How does a small protein grip a strand rich in glycine? Such a strand offers backbone hydrogen bonds but few side chains to hold, and on this pirin family protein from Bacteroidota it lies among aromatic and charged residues, each with its own demands. The structures and outcomes here all came from computation, with no assay behind them.

Target: MPFKLYPETARGKADHGWLNARHTFSFSSWHDPEKIHFGVLRVLNDDRIAAGMGFGMHPHDNMEIITIPLSGSVRHRDSMGNEGTIGSGEIQVMSAGSGVTHSEFNASRTDELSLFQIWIFPDTKNVAPRYDQWDYSSKEKNNIWTTLVSPQSVGEGSWIHQDVYLKTGRFDTAETVHIHTRGKGYGLFLMVIEGEINILDQSLGARDAMGIWDEDSIPIQCTKASRLLLIDLPMNT

Starting 69-residue minibinder: MILKEYENEDGDKLIFEDSEDDPDIVDVYFVRGDDKVILVAVGPEFLPKMIPYYLDLFNKNVDLSEFQR

The two are predicted to dock like this:
């Protein structure tokens, strides 16, 4: 079959009192040999972070790191001298390259933070570290994909050091959505953030996901108004 | 400034100290041998919950370095 299901119920789980995490791929102490990565996509974590808590300064290298707050705000500081707050409707991109340390914690002392953490393998090792963030919510239009991240050569939204497009969209039930692979060697990773869809004879609800390859055009039927995340990526690492 | 420091029979340490980078944050570290890892950044008003939580795990000899991001 040219697809693989990643149901919400099959995710690795971590609960550290202040952190509730759901892992799509093997991460930390959780290991599933059938869920290591999908193409160049290494991490897709669905995290909830308690008020007043977060990750103190910690290092990364040779990883493209994307944060999408779903509710609440993330406070970021890094070894490059950047600092900022990233709220719902914004996206953060960090290319760790030759090495960076950063902190990321809940900007609120009263409210829970919910976010996606996405790690993508870079196409080039030891590039200069970089940071970017931007507000995509003002550019979203109903029933239209918005590009959040693209390759450096394209430069739509934020860019990363990998041949990857990250897109989001909100679609109503009257819309049949078509997504397309870029052809041989490329795949699609589709996440239902909210809502319910039918795709390839499968029903996906909130936080369910599907990896797809070797298909040219795939229709999606939204059975409820749905918010979707799409990652268009190389399958070879 | 170190606010609390605990040491077990194996010489591991659990440390709560003021963040050098953010005056409103306390950093929590686990130290084993030459390795020092940060476990969480926490607002000081939440320490009454977080000290017992990490201290309990630490006293059970859980390898806390496995819980980092």
């Amino acid at each position: 079959m040219p697809f693989k299901l990643y149901p919400e119920t099959a995710r690795g789980k971590a609960d550290h009192g202040w952190l509730n995490a759901r892992h799509t791929f093997s991460f930390s102490s959780w290991h599933d040999p059938e869920k290591i990565h999908f193409g160049v996509l290494r991490v897709l974590n669905d995290d909830r972070i308690a008020a007043g808590m977060g990750f103190g300064m910690h290092p990364h290298d040779n990883m493209e790191i994307i944060t999408i707050p779903l509710s609440g705000s993330v406070r970021h500081r890094d070894s490059m001298g950047n600092e900022g707050t990233i709220g719902s409707g914004e996206i953060q991109v960090m290319s760790a390259g030759s090495g960076v340390t950063h902190s990321e914690f809940n900007a609120s002392r009263t409210d829970e933070l919910s976010l996606f953490q996405i790690w993508i393998f870079p196409d080039t090792k030891n590039v200069a570290p970089r940071y970017d963030q931007w507000d995509y919510s003002s550019k979203e239009k109903n029933n239209i994909w918005t590009t959040l991240v693209s390759p450096q050569s394209v430069g739509e939204g934020s860019w990363i050091h990998q041949d990857v497009y990250l897109k989001t969209g909100r679609f109503d039930t009257a819309e049949t959505v078509h997504i397309h692979t870029r052809g041989k060697g490329y795949g699609l990773f589709l996440m239902v953030i909210e809502g319910e869809i039918n795709i390839l004879d499968q029903s996906l609800g909130a936080r369910d996901a599907m990896g797809i390859w070797d298909e040219d055009s795939i229709p999606i039927q939204c059975t409820k108004a749905s918010r979707l995340l799409l990652i268009d990526l190389p399958m070879n690492t | 400034m170190i606010l609390k420091e605990y040491e077990n029979e194996d010489g591991d340490k659990l440390i709560f100290e003021d963040s050098e980078d953010d005056p409103d944050i306390v950093d929590v570290y686990f130290v084993r041998g030459d390795d020092k890892v940060i476990l969480v950044a926490v607002g000081p008003e939440f320490l009454p919950k977080m000290i017992p939580y990490y201290l309990d795990l630490f006293n059970k000899n859980v390898d806390l370095s496995e819980f980092q991001r």

In the starting model, the binder's fourth strand and the following loop paired with target Gly52 and Gly54. Its helix covered target Trp18 and Met53, its acidic residues met target Arg75, Arg77 and Arg109, and its terminal Arg69 reached target Asp47 and Glu104. Each candidate was built on, and compared with, the best design so far, called the parent.

With D22E, the binder was predicted to hold the target less firmly. The binder's loop residue Asp22 had formed salt bridges with target Arg75 and Arg77. Glutamate keeps the charge and adds a methylene, but the candidate had no reliable pose to show why that mattered here.

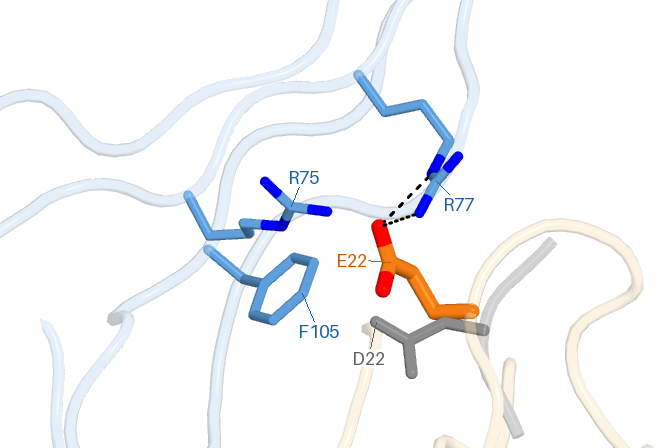
D22E near target Arg75, Arg77 and Phe105, with the old side chain gray, the new one orange and target residues blue. Each close-up shows one of several predicted models, with close polar atoms joined by dashes; the text counts only contacts that most of the models share.

When D24M, E45Q and M50F were introduced, predicted binding was greatly weakened. Binder Asp24 and Glu45 had both engaged target Arg109, while Met50 in the helix lay against target Trp18 and Met53. Losing two charges or stiffening that packing could have hurt, though the uncertain complex left the cause open.

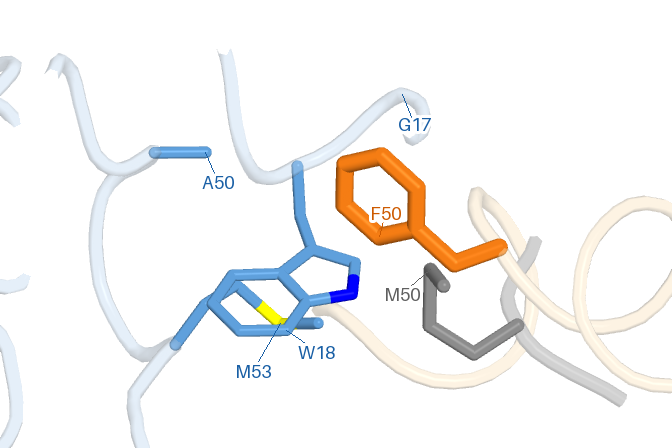
M50F with target Gly17, Trp18, Ala50 and Met53.

For D21E, I38V and E45L, computed binding was much lower. These altered a backbone hydrogen-bonding site at target Arg77, shortened the side chain over target Gly56, and removed the acid paired with target Arg109. No dependable pose emerged.

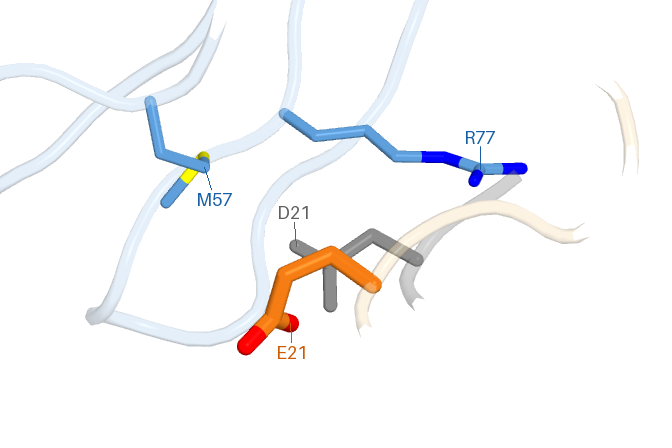
D21E beside target Met57 and Arg77.

Per the model, binding after D22N, A41R, M50L and F67L moved sharply downward. The candidate neutralized a salt-bridging acid, put a long cation on the pairing strand, and changed the packing against target Trp18 and His16. The model could not place it confidently, and no one mutation could be blamed.

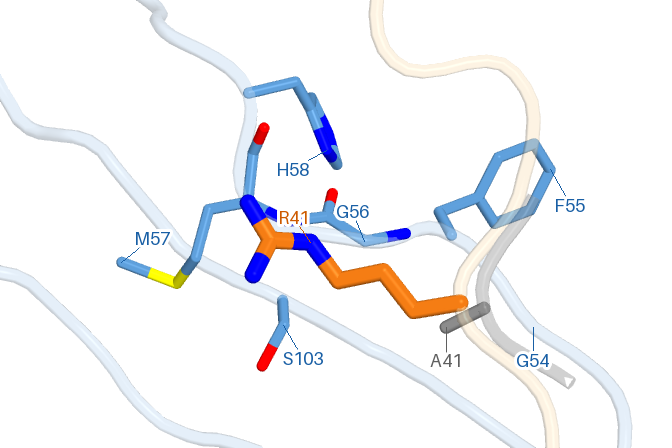
A41R, laid onto the parent's pose, with target Gly54, Phe55, Gly56, Met57, His58 and Ser103.

With D21N, Y53Q, E66I and R69K, the modelled grip was looser, and the pose again uncertain. Binder Tyr53 had rested on target His16 and Gly17, and Asp21 and Glu66 had made backbone hydrogen bonds. Lysine kept Arg69's charge but lacked the broad guanidinium group that had bridged two target acids.

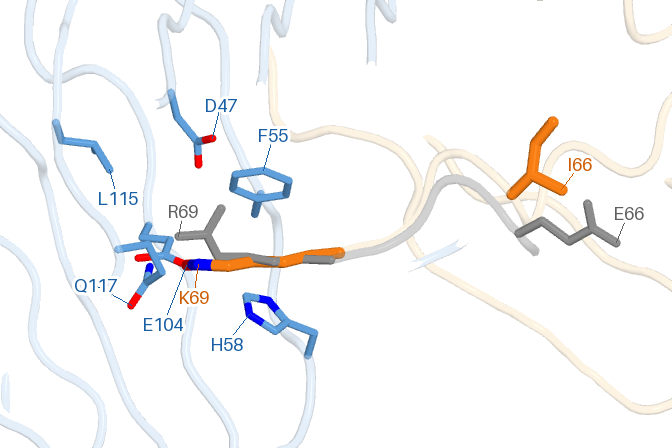
R69K and E66I, with target Asp47, Phe55, His58, Glu104, Leu115 and Gln117.

Introducing E45G alone weakened predicted binding. Glycine removed the salt bridge to target Arg109 and also tends to destabilize helices. Either could explain the loss, as there was no trustworthy pose to inspect.

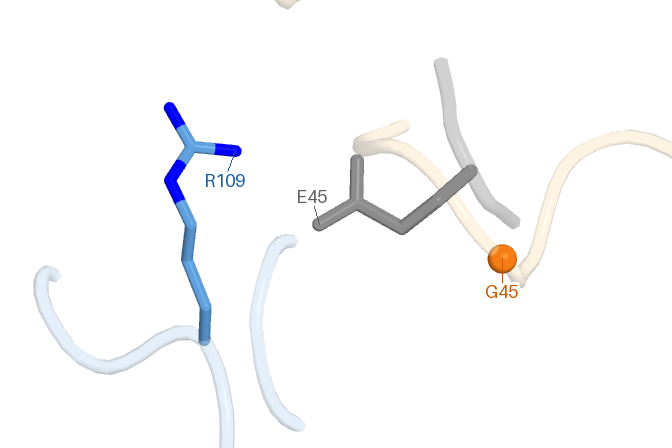
E45G beside target Arg109.

For D24E, I38T, E45Q and R69I, expected binding was far lower, with no settled pose. Binder positions 45 and 69 both lost their salt-bridging charges, and a polar threonine replaced the isoleucine over target Gly56. The starting design remained the parent.

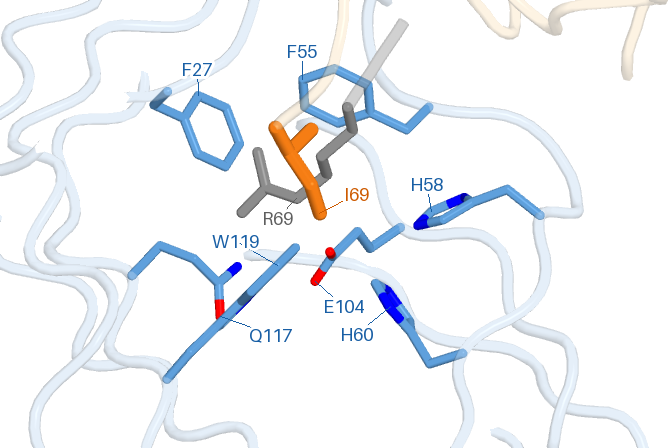
R69I among target Phe27, Phe55, His58, His60, Glu104, Gln117 and Trp119.

Per the model, G43L moved binding strongly upward. Binder Gly43, just past the pairing strand, had offered only a backbone hydrogen bond to target Gly52. Leucine kept it and added packing against target Gly52, Phe105 and Arg109, while binder Glu45 also settled against that arginine. The leucine probably filled space that glycine had left empty, and this candidate became the parent.

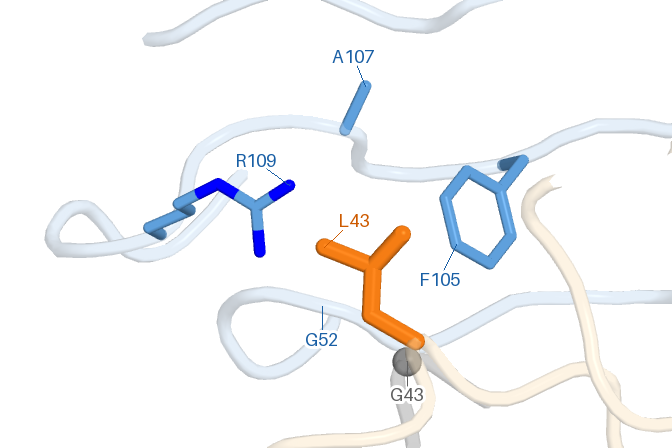
G43L with target Gly52, Phe105, Ala107 and Arg109.

With D35E, K36V, A41S and N59D, the binder was predicted to hold on less firmly. Only position 41 made steady contact. Serine there kept the strand pairing and gained a hydrogen bond to the backbone of target Gly56, but lost alanine's contact with target Phe105. That may have been a poor trade, although the other mutations, which made the binder more negative, could also have contributed.

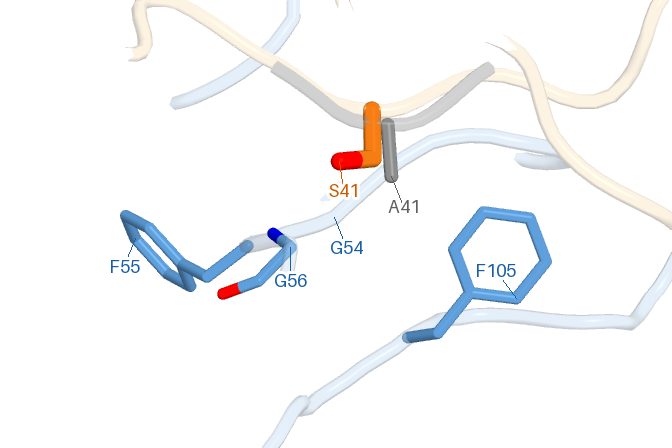
A41S with target Gly54, Phe55, Gly56 and Phe105.

When D22E, I25W, V40M and F67W were introduced, computed binding improved. Binder Ile25 had touched only target Phe105, whereas tryptophan spread across Gly52, Met53, Phe105 and Ala107. Binder Glu22 bridged to both target Arg75 and Arg77 and touched Phe105, which Leu43 no longer did. Binder Met40 and Trp67 kept their predecessors' partners. The broad indole at 25 was a plausible source of the gain, though never tested alone. All four were carried forward, including D22E, which had fared worse by itself in the starting design.

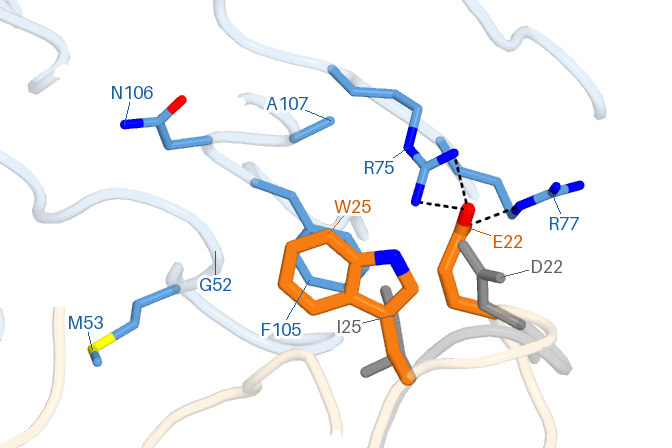
I25W and D22E with target Gly52, Met53, Arg75, Arg77, Phe105, Asn106 and Ala107.

For A41S, F46L and W67F, predicted binding was much lower. Binder Ser41 again bonded to target Gly56, this time keeping Phe105, and Phe67 still met target His16. Leucine at 46 retained target Gly52 and Met53 but lost Ala51 and Arg109. Binder Glu45 and Tyr54 also lost packing, against target Arg109 and Trp18 respectively, while Glu66 picked up Ser29. Together this suggested a less snugly seated helix.

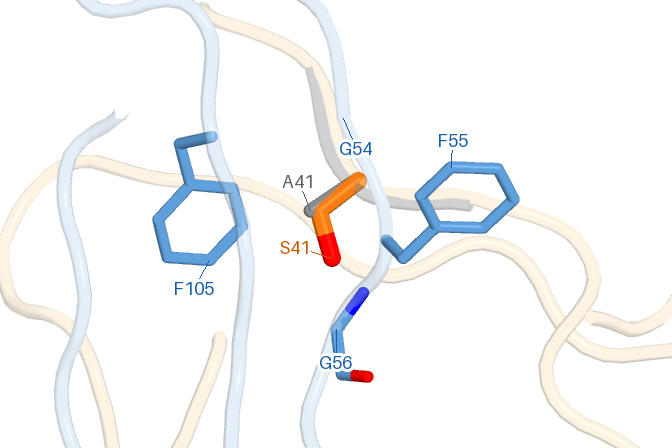
A41S alongside target Gly54, Phe55, Gly56 and Phe105.

According to the model, D21H, A41F and V42M moved binding upward. Binder His21 and Met42 kept the existing contacts. Phe41 preserved the backbone pairing and extended its packing from target Phe105 to Gly54, Phe55, Gly56 and Ser103. Glycines leave room for a ring to lie close to the backbone, which may explain the gain. It came despite the loss of Glu22's salt bridge to target Arg75 and some packing on target Arg109, and this became the new parent.

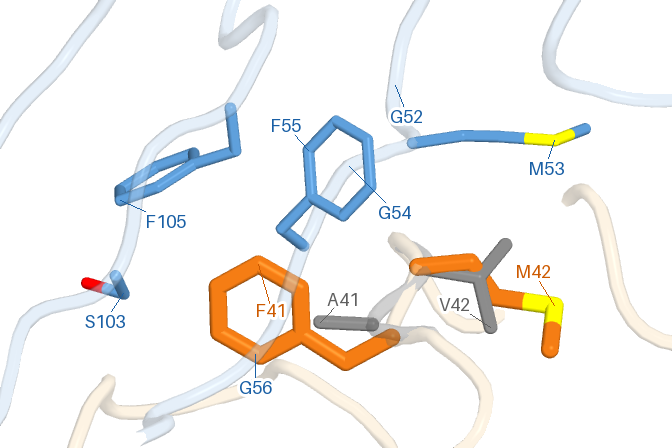
A41F and V42M with target Gly52, Met53, Gly54, Phe55, Gly56, Ser103 and Phe105.

With H21Y, the binder was expected to hold the target about as firmly. Both rings touched target Met57, and the backbone hydrogen bond to target Arg77 persisted, so this swap seemed to matter little. The parent kept histidine.

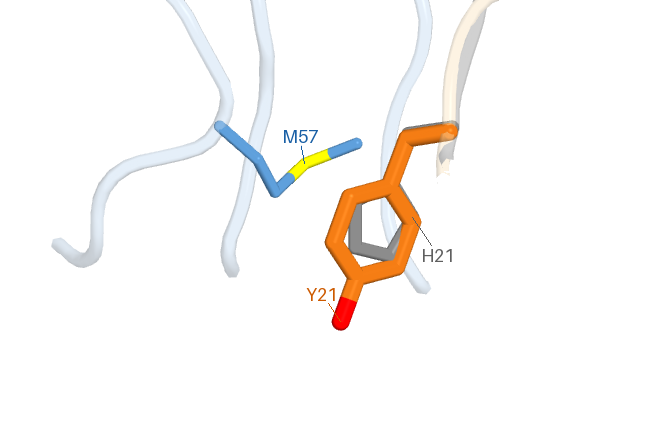
H21Y beside target Met57.

Introducing I38V, F41Y and R69Q weakened modelled binding. Binder Val38 still met target Gly56, but Tyr41 lost packing on target Gly54, and Met42 slipped off target Met53. Neutral Gln69 touched target Phe27 and Phe55 while giving up the salt bridges to Asp47 and Glu104, a likely part of the cost.

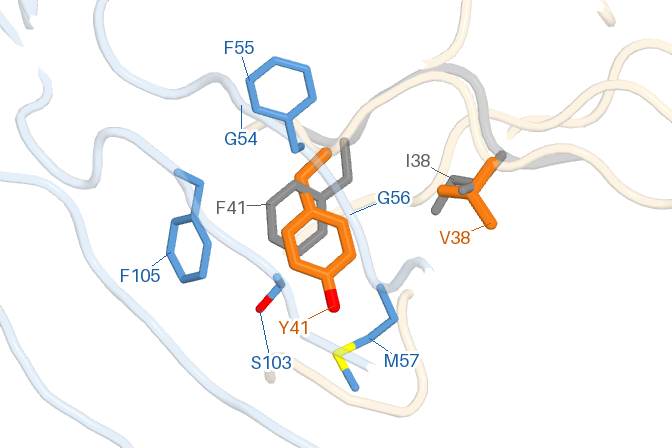
F41Y and I38V with target Gly54, Phe55, Gly56, Met57, Ser103 and Phe105.

For L43I, Y53P, W67N and R69H, computed binding was far lower. Binder Ile43 and Asn67 kept their partners, but proline, which can distort a helix, abandoned target His16 and Gly17. His69 retained only target Phe55, losing both salt bridges. Binder His21's hydrogen bond to target Arg77 and Phe41's contact with Ser103 also disappeared.

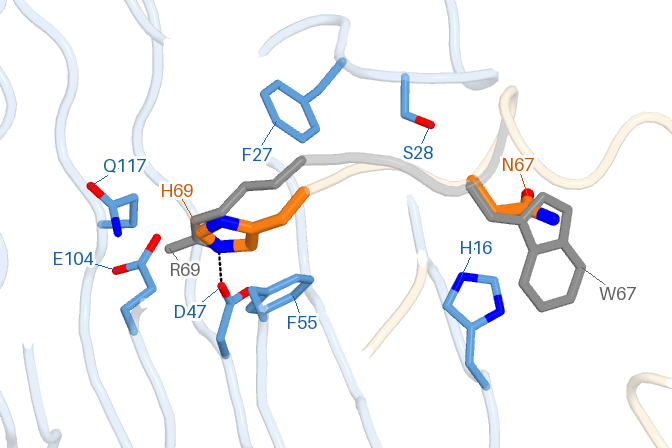
R69H and W67N with target His16, Phe27, Ser28, Asp47, Phe55, Glu104 and Gln117.

Per the model, binding after M40S, F46N and M50L moved downward. Binder Ser40 lost target Met53, Leu50 lost target Trp18, and Phe41 lost target Ser103. Binder Asn46 replaced the ring's packing on target Ala51 and Gly52 with hydrogen bonds to their backbone. Those bonds apparently did not make up for the thinner hydrophobic cover.

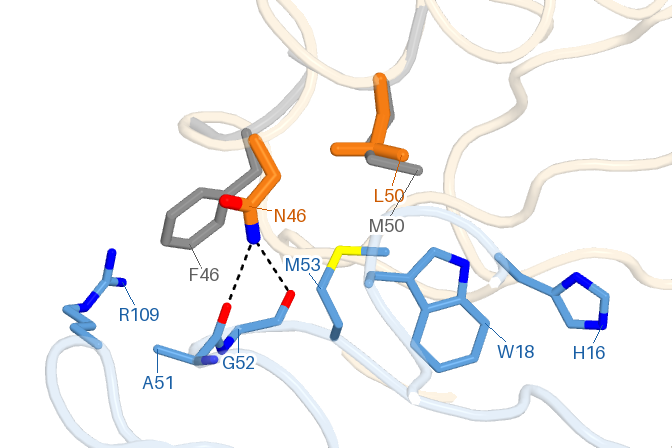
F46N and M50L with target His16, Trp18, Ala51, Gly52, Met53 and Arg109.

The best design overall carried D21H, D22E, I25W, V40M, A41F, V42M, G43L and F67W. It had a confidently modelled interface and was predicted to bind far better than the start.

Final design: MILKEYENEDGDKLIFEDSEHEPDWVDVYFVRGDDKVILMFMLPEFLPKMIPYYLDLFNKNVDLSEWQR

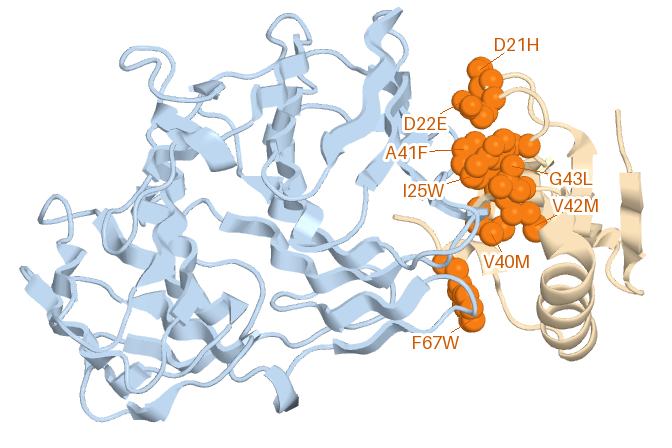
The final complex, with the target pale blue, the binder pale orange and the changed side chains as orange spheres.

For this target, the predictions favored backbone pairing from binder positions 41 and 43 to target Gly54 and Gly52, surrounded by large hydrophobic side chains. Leucine at 43 had the most direct support, while phenylalanine at 41 and tryptophan at 25, both against target Phe105, arrived with other mutations. The favored designs also covered target Met53 and Trp18 with methionines at 40, 42 and 50 and Phe46, and met target His16 with aromatics at 53 and 67. Around these they kept an acid at 22 for target Arg77, Glu45 for Arg109, and Arg69 for Asp47 and Glu104. Position 21 accepted histidine or tyrosine. Though mostly on the evidence of grouped mutations, the predictions argued against removing those charges, putting proline or glycine at the tested helix positions, or trading hydrophobic packing for small polar side chains, even ones that add a hydrogen bond.